# Editing a minibinder against 5-carboxymethyl-2-hydroxymuconate isomerase

The target, from a Gammaproteobacteria bacterium: MTLLSSNRHEGVLALTAAADAEQIVDALSALPAGILPLREACTQGGFVDESARQISVIDVKRSRDHVAARIGVFFAEVVGGCNCHDDPASSPVYARFDLKFARHSTEVEIHLLPD

The starting binder, 92 residues long: MEEIEEAIEAFEELIRRLRGSPRYRRVLARRENRAFLRFILRFARRLRRLAAAAGSDRRRRRRNRQLDRLFRRFQRAVRDFLAQLRREAEEQ

Here is the predicted structure of the unmutated complex.
Amino acid sequence: MTLLSSNRHEGVLALTAAADAEQIVDALSALPAGILPLREACTQGGFVDESARQISVIDVKRSRDHVAARIGVFFAEVVGGCNCHDDPASSPVYARFDLKFARHSTEVEIHLLPD
Amino acid sequence: MEEIEEAIEAFEELIRRLRGSPRYRRVLARRENRAFLRFILRFARRLRRLAAAAGSDRRRRRRNRQLDRLFRRFQRAVRDFLAQLRREAEEQ
Repeated sequence: MTLLSSNRHEGVLALTAAADAEQIVDALSALPAGILPLREACTQGGFVDESARQISVIDVKRSRDHVAARIGVFFAEVVGGCNCHDDPASSPVYARFDLKFARHSTEVEIHLLPD
Repeated sequence: MEEIEEAIEAFEELIRRLRGSPRYRRVLARRENRAFLRFILRFARRLRRLAAAAGSDRRRRRRNRQLDRLFRRFQRAVRDFLAQLRREAEEQ
């Protein structure tokens, strides 16, 4: 389990203020590289490349005081940065996460779902 | 390896059929759905490359586990995508 905190990036406040799935996608998509714990989904010991990152919301459940969302994140894992081979060392990754947060909170719980 | 190709072809055929439906064509045209589809098709290209390489190097167990993991992730992405398309089509 990892915590996304507004202390690390103010965009977390936009996420916890989001009213629907579209706003959740927008807030997540606006987060800069390195905020989401994407490295946990890498399987080849590579680096995370978020330049073409794509986020989708699989499900959202809302209660009076909190939101639980399941998201899918597409990104690339780059392997062998000092490798001189002619093939690209980039591999596509699709990772799913569960988010939990209180509305307007400064923190979001996020954890990687298994394959 | 034939299982992977069959799955990719089935997905591609389904997408062609959905584009023939006015309801689903509109949903598929949405920006996020186009991006989602594009990414899944990148998965398919990677799977085909790994499957071809595995056929030429059957003794590499590590590569076979990588192929299996990538295939499972592809199947998961396809299921999530189709569920999203269905939900959006039902909301119209």

The site is a stretch of target strands bordered by loops. From the binder's third helix, F36 and F39 rest against target F74, while F43 covers target P92, V93 and Y94. From its fourth helix, A77 meets target F74 and Y94, D80 hydrogen-bonds to target Y94, and R73 forms a salt bridge with target D115. All structures and binding outcomes here are computed, not measured.

## F36R/F39Q/F43I

Binding-wise, this mutant is predicted to be severely impaired. It has no reliable pose, so its new contacts are unknown. All three phenylalanines lay against the target's aromatic and proline surface, and replacing two with polar residues plausibly sacrifices burial. The starting design stays.

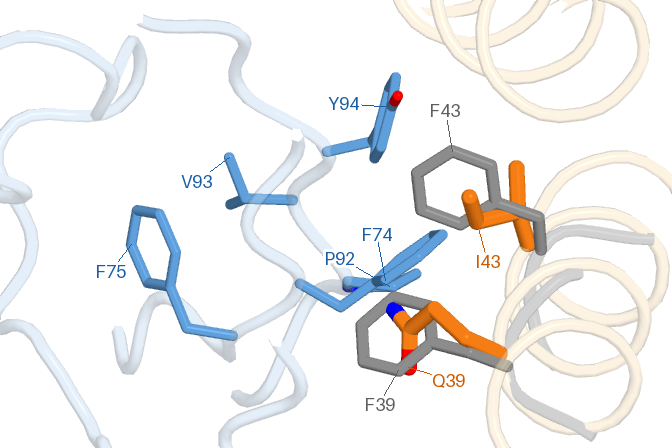
F43I and F39Q overlaid on the earlier pose near target F74, P92 and Y94, with old side chains gray, new ones orange and target residues blue. Each close-up shows one of several predicted models, with close polar atoms joined by dashes; the discussion ignores those that don't recur across predictions.

## F36R/F39H/R76Y

These edits are expected to leave the binder holding the target far less tightly. The model cannot place it with confidence. R76Y removes a positive charge from beside target R96, which should help in principle, but both phenylalanines touching target F74 become more polar, which may outweigh any relief.

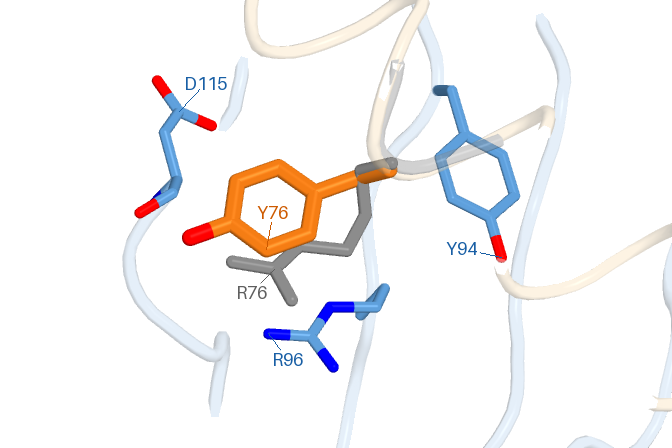
R76Y overlaid on the earlier pose beside target Y94, R96 and D115.

## R42Q/F43L/A77E

Once these edits are made, the binder is predicted to bind much more loosely, with no dependable pose. R42 only grazed target A52, and leucine keeps position 43 hydrophobic. A77E is the likeliest suspect, since it puts a larger, charged side chain where a methyl group met target F74 and Y94.

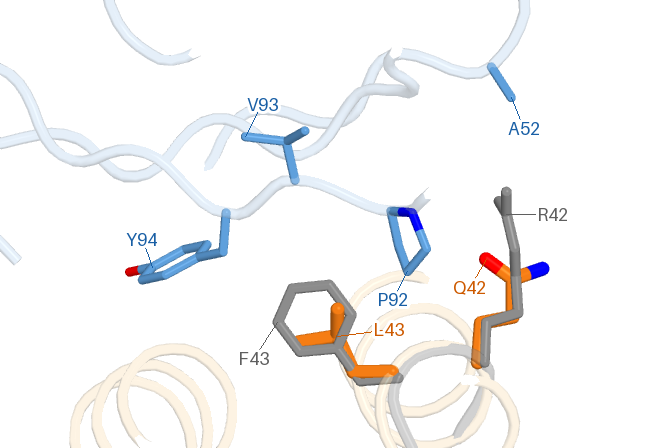
F43L and R42Q overlaid on the earlier pose near target A52, P92 and Y94.

## R42Y/F43K/R76N

For this mutant, the computed result is a large loss relative to the best design so far. Its placement is uncertain. Lysine would bring a charge to the patch F43 covered at target P92, V93 and Y94, and asparagine may be too short to replace R76's contact with target Y94.

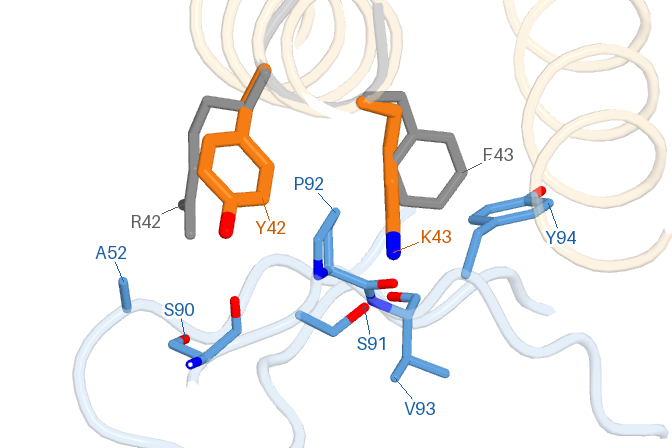
F43K and R42Y overlaid on the earlier pose near target A52, P92 and Y94.

## F43I/R73I/D80S

The binder bearing these edits is expected to engage the target far less tightly than the best design so far. No convincing pose emerges. Isoleucine can reproduce neither R73's salt bridge to target D115 nor its hydrogen bond to the target A41 backbone. Serine may fall short of target Y94, and the ring at binder position 43 goes too.

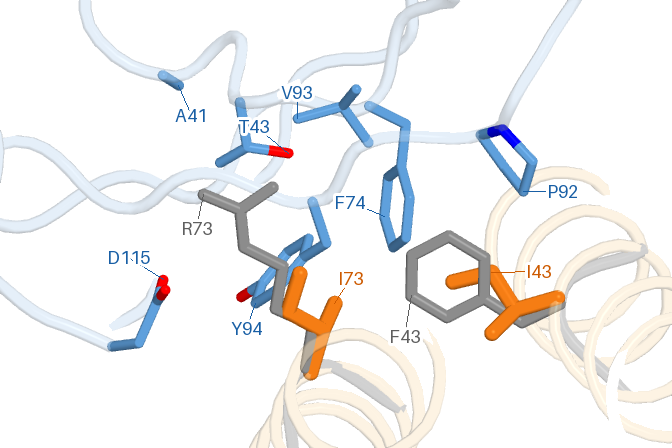
R73I and F43I overlaid on the earlier pose near target A41, P92, Y94 and D115.

## A35S/R73I/R76K

Predicted binding is impaired, and the pose is unresolved. Two edits look mild: A35 hardly reached target Q54, and lysine keeps the charge at binder position 76. That points, by inference, to the loss of R73's polar bonds with target A41 and D115.

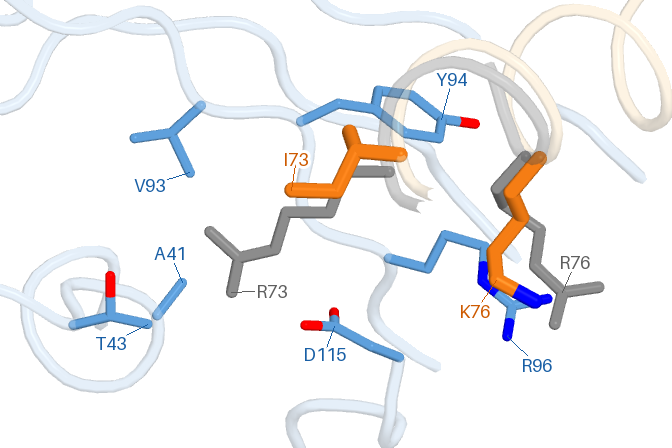
R76K and R73I near target A41, Y94, R96 and D115.

## R73V/A77I/Q84N

This mutant is predicted to bind less tightly, and it finds no trustworthy pose. Valine also lacks R73's polar bonds, while branched isoleucine may crowd the space A77 occupied against target F74 and Y94. Q84 had only brushed target S56 and V57.

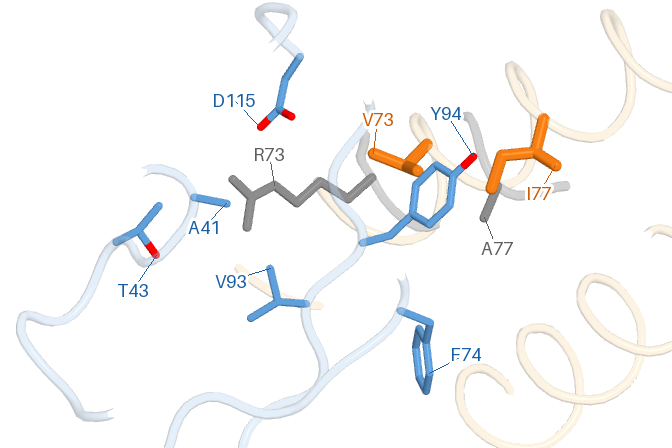
R73V and A77I near target A41, F74, Y94 and D115.

## F36Y/R76Y/D80G

With these edits in place, modelled binding is looser and the binder's position is unclear. Glycine removes D80's hydrogen bond to target Y94 and its contact with target I58, and tends to destabilize helices. The tyrosines put bulky, hydroxyl-bearing rings near target F74 and R96, with unknown effect.

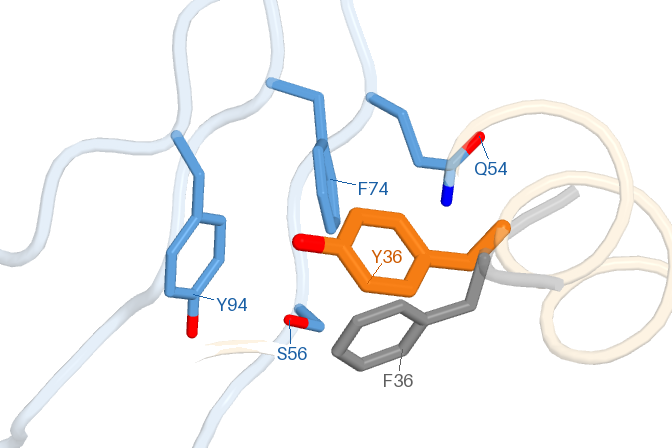
F36Y overlaid on the earlier pose near target Q54, S56, F74 and Y94.

## F36W/R69D/D80K

The prediction here is a large loss against the best design so far, without a credible pose. Tryptophan may be too big beside target S56 and F74. The other edits reverse charges: R69 lay against target T43, and lysine at 80 cannot accept a hydrogen bond from target Y94 as aspartate can.

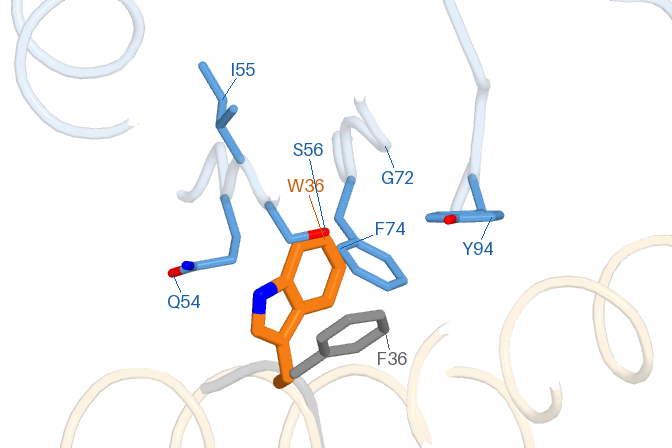
F36W overlaid on the earlier pose near target Q54, S56, F74 and Y94.

## F39Y/R73Y/D80A

This mutant is predicted to engage the target far less tightly than the best design so far, which remains the starting design. The model settles on no pose. F39Y adds just a hydroxyl near target F74, but the other edits remove the charged groups bonded to target D115 and Y94, a likelier cost.

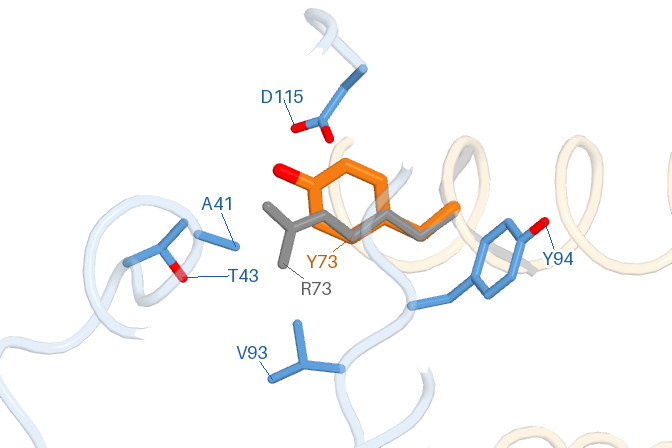
R73Y overlaid on the earlier pose near target A41, Y94 and D115.

## F36L/R42A/F43L

In the prediction, binding is greatly improved, and all three edits are carried forward. L36 keeps the phenylalanine's contacts with target S56 and F74. L43 retains only target P92, which A42 now touches too, and binder I40 reaches target F74.

Smaller nonpolar side chains may let the helix sit more snugly, though no edit can take the credit alone. F43L also appeared in R42Q/F43L/A77E, which is predicted to be much weaker, so its companions evidently matter.

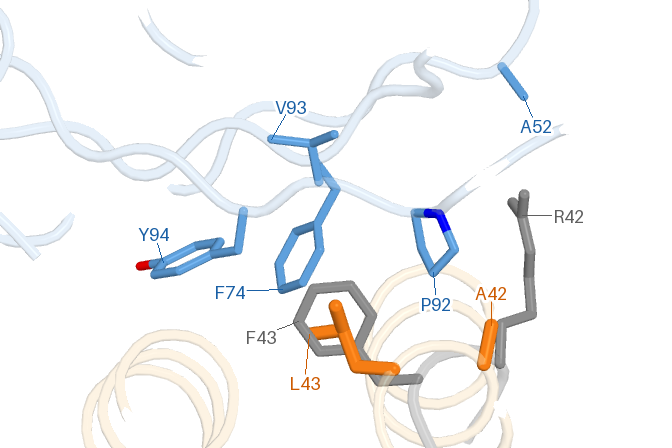
F43L and R42A near target A52, F74, P92 and Y94.

## A35N/Q66R/Q84I

These edits are expected to leave the binder holding the target more tightly, and the mutant becomes the best design so far. A35 simply touched target Q54, whereas N35 hydrogen-bonds to it and also meets target F74. Position 66 goes from skimming target Q44 to a salt bridge with target D87. I84 trades glutamine's hydrogen bond to target S56 for contact with target V57 and I58, a natural match for isoleucine.

The pose also shifts. Binder R30 pairs with target D26, E32 gains a backbone hydrogen bond to target S56, and F39 leaves target A52, Q54 and F75. The gain may therefore extend beyond the edited positions.

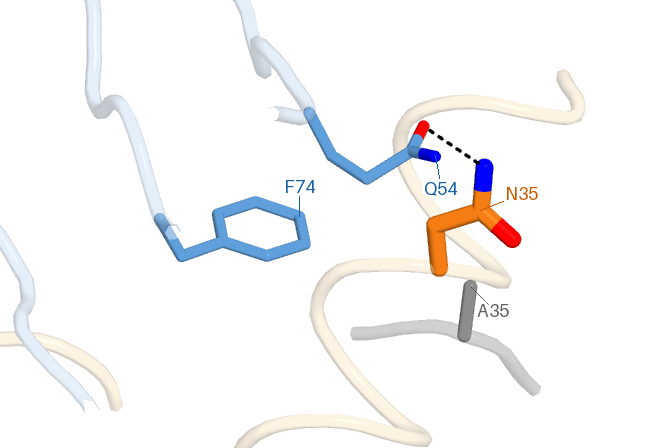
A35N beside target Q54 and F74.

## F39Q/L43I/S56A

Once these edits are made, the binder is expected to bind much more loosely, so they are dropped. F39 spanned target F74, P92 and Y94, but glutamine reaches only F74. Residue 43 moves from target P92 to F74, and binder position 56 has no consistent contact either way. Reduced cover over target P92 may contribute, as may the lost salt bridge from binder R30 to target D26. A new one from binder D80 to target R96 does not rescue the mutant.

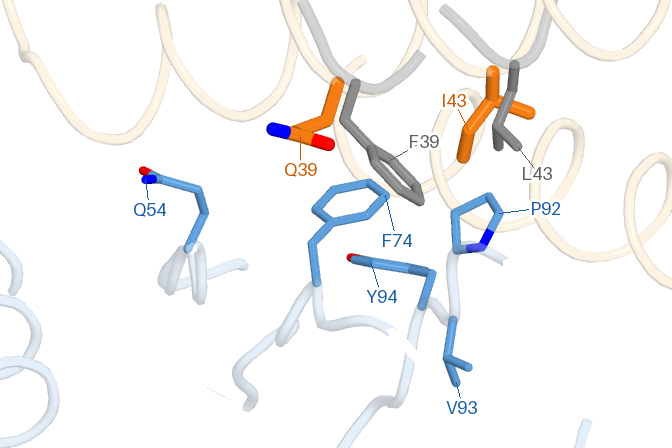
F39Q and L43I near target Q54, F74, P92 and Y94.

## R30K/R46E/R66K

The computed outcome is a large loss relative to the best design so far. None of the new side chains holds a stable contact. The lysines keep the positive charge but lose the arginines' salt bridges to target D26 and D87, although binder R31 takes over at D26. E46 gives up both R46's hydrogen bond to the target S90 backbone and its contact with target P92. A short, negative side chain seems poorly suited to that spot.

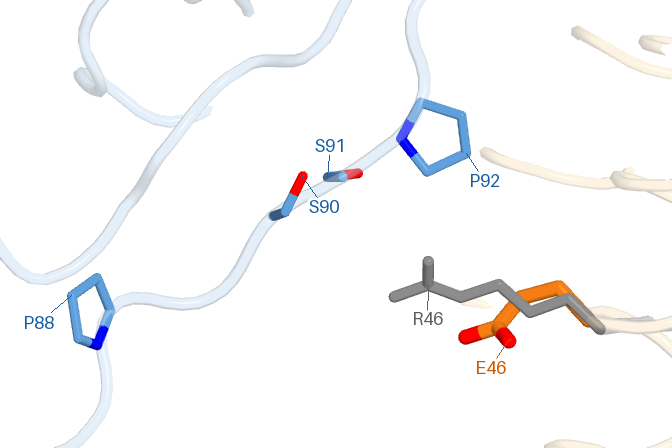
R46E near target S90, S91 and P92.

## F39N/R46Y/R76L

The binder bearing these edits is predicted to engage the target more tightly than the best design so far, and replaces it. N39 leaves target P92 and Y94, keeps F74 and adds a hydrogen bond to target Q54. Y46 exchanges arginine's bond to target S90 for contact with target S91 and P92; aromatic rings often sit well against proline. L76 loses contact with target Y94 and a bond to the target D115 backbone, but lies against target R96 and D115 without the former charge repulsion.

The pose shifts, bringing binder I40 and L43 onto target F74 and letting R66 hydrogen-bond to target T43, while the links from R30 to target D26 and E32 to target S56 disappear. Position 39 evidently need not be aromatic here. Charge relief at 76 may help, but the mutants carrying tyrosine or asparagine there fared poorly, so it is no guarantee.

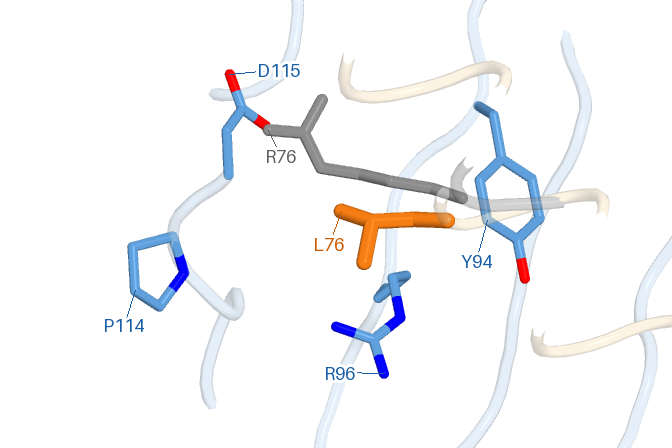
R76L beside target Y94, R96 and D115.

## E32Q/R69I/R72Q

Binding-wise, this mutant is predicted to be essentially unchanged, and it is not adopted. E32 had a backbone hydrogen bond to target Q54; Q32 bonds to that residue and to the target I55 backbone. I69 stays against target T43 but loses the salt bridge to target D115, which Q72 touches much as R72 did. Gains and losses may cancel, or these contacts may matter little.

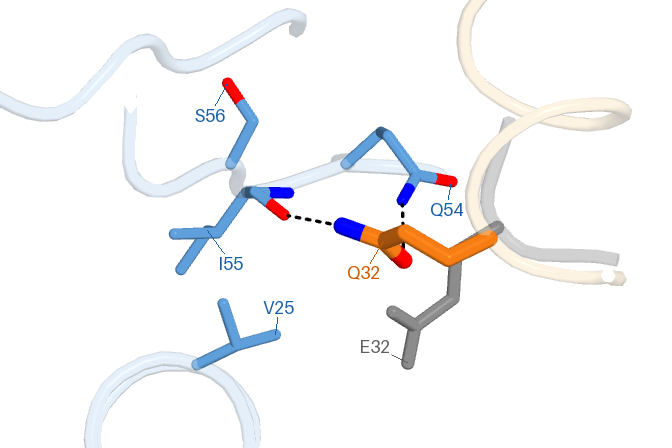
E32Q near target Q54, I55 and S56.

## The resulting design

The overall best carries A35N/F36L/F39N/R42A/F43L/R46Y/Q66R/R76L/Q84I. It is predicted to bind far better than the starting design, with a confidently modelled interface.

Its sequence: MEEIEEAIEAFEELIRRLRGSPRYRRVLARRENRNLLRNILALARYLRRLAAAAGSDRRRRRRNRRLDRLFRRFQLAVRDFLAILRREAEEQ

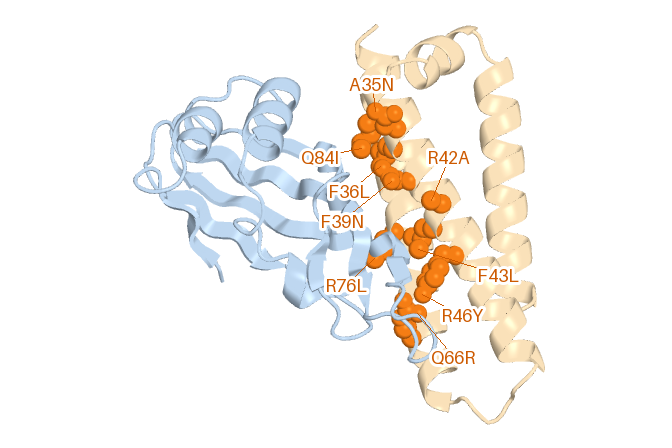
The whole final complex, with the target pale blue, the binder pale orange and side chains that differ from the start as orange spheres.

## What this target wants

The predictions favor medium-sized nonpolar side chains around target F74 and P92, supplied by binder L36, I40 and L43, with alanine at 42 and tyrosine at 46 over target S91 and P92. Small A77 fits against target F74 and Y94, I84 meets target V57 and I58, and uncharged L76 lies beside target R96.

Polar partners surround this core. Binder N39 bonds to target Q54, R66 to target T43, and R87 to the backbone of target V57 and I58. R73 links target A41 and D115, and D80 links target Y94 and R96. Binder positions 32, 69 and 72 appear more tolerant.

The predictions argue against replacing R73 or D80, enlarging A77, putting positive charge at 36 or 43, or using glutamate at 46. Every mutant combined several edits, so these preferences are inferences, best supported where the same position recurs, as with R73 and D80.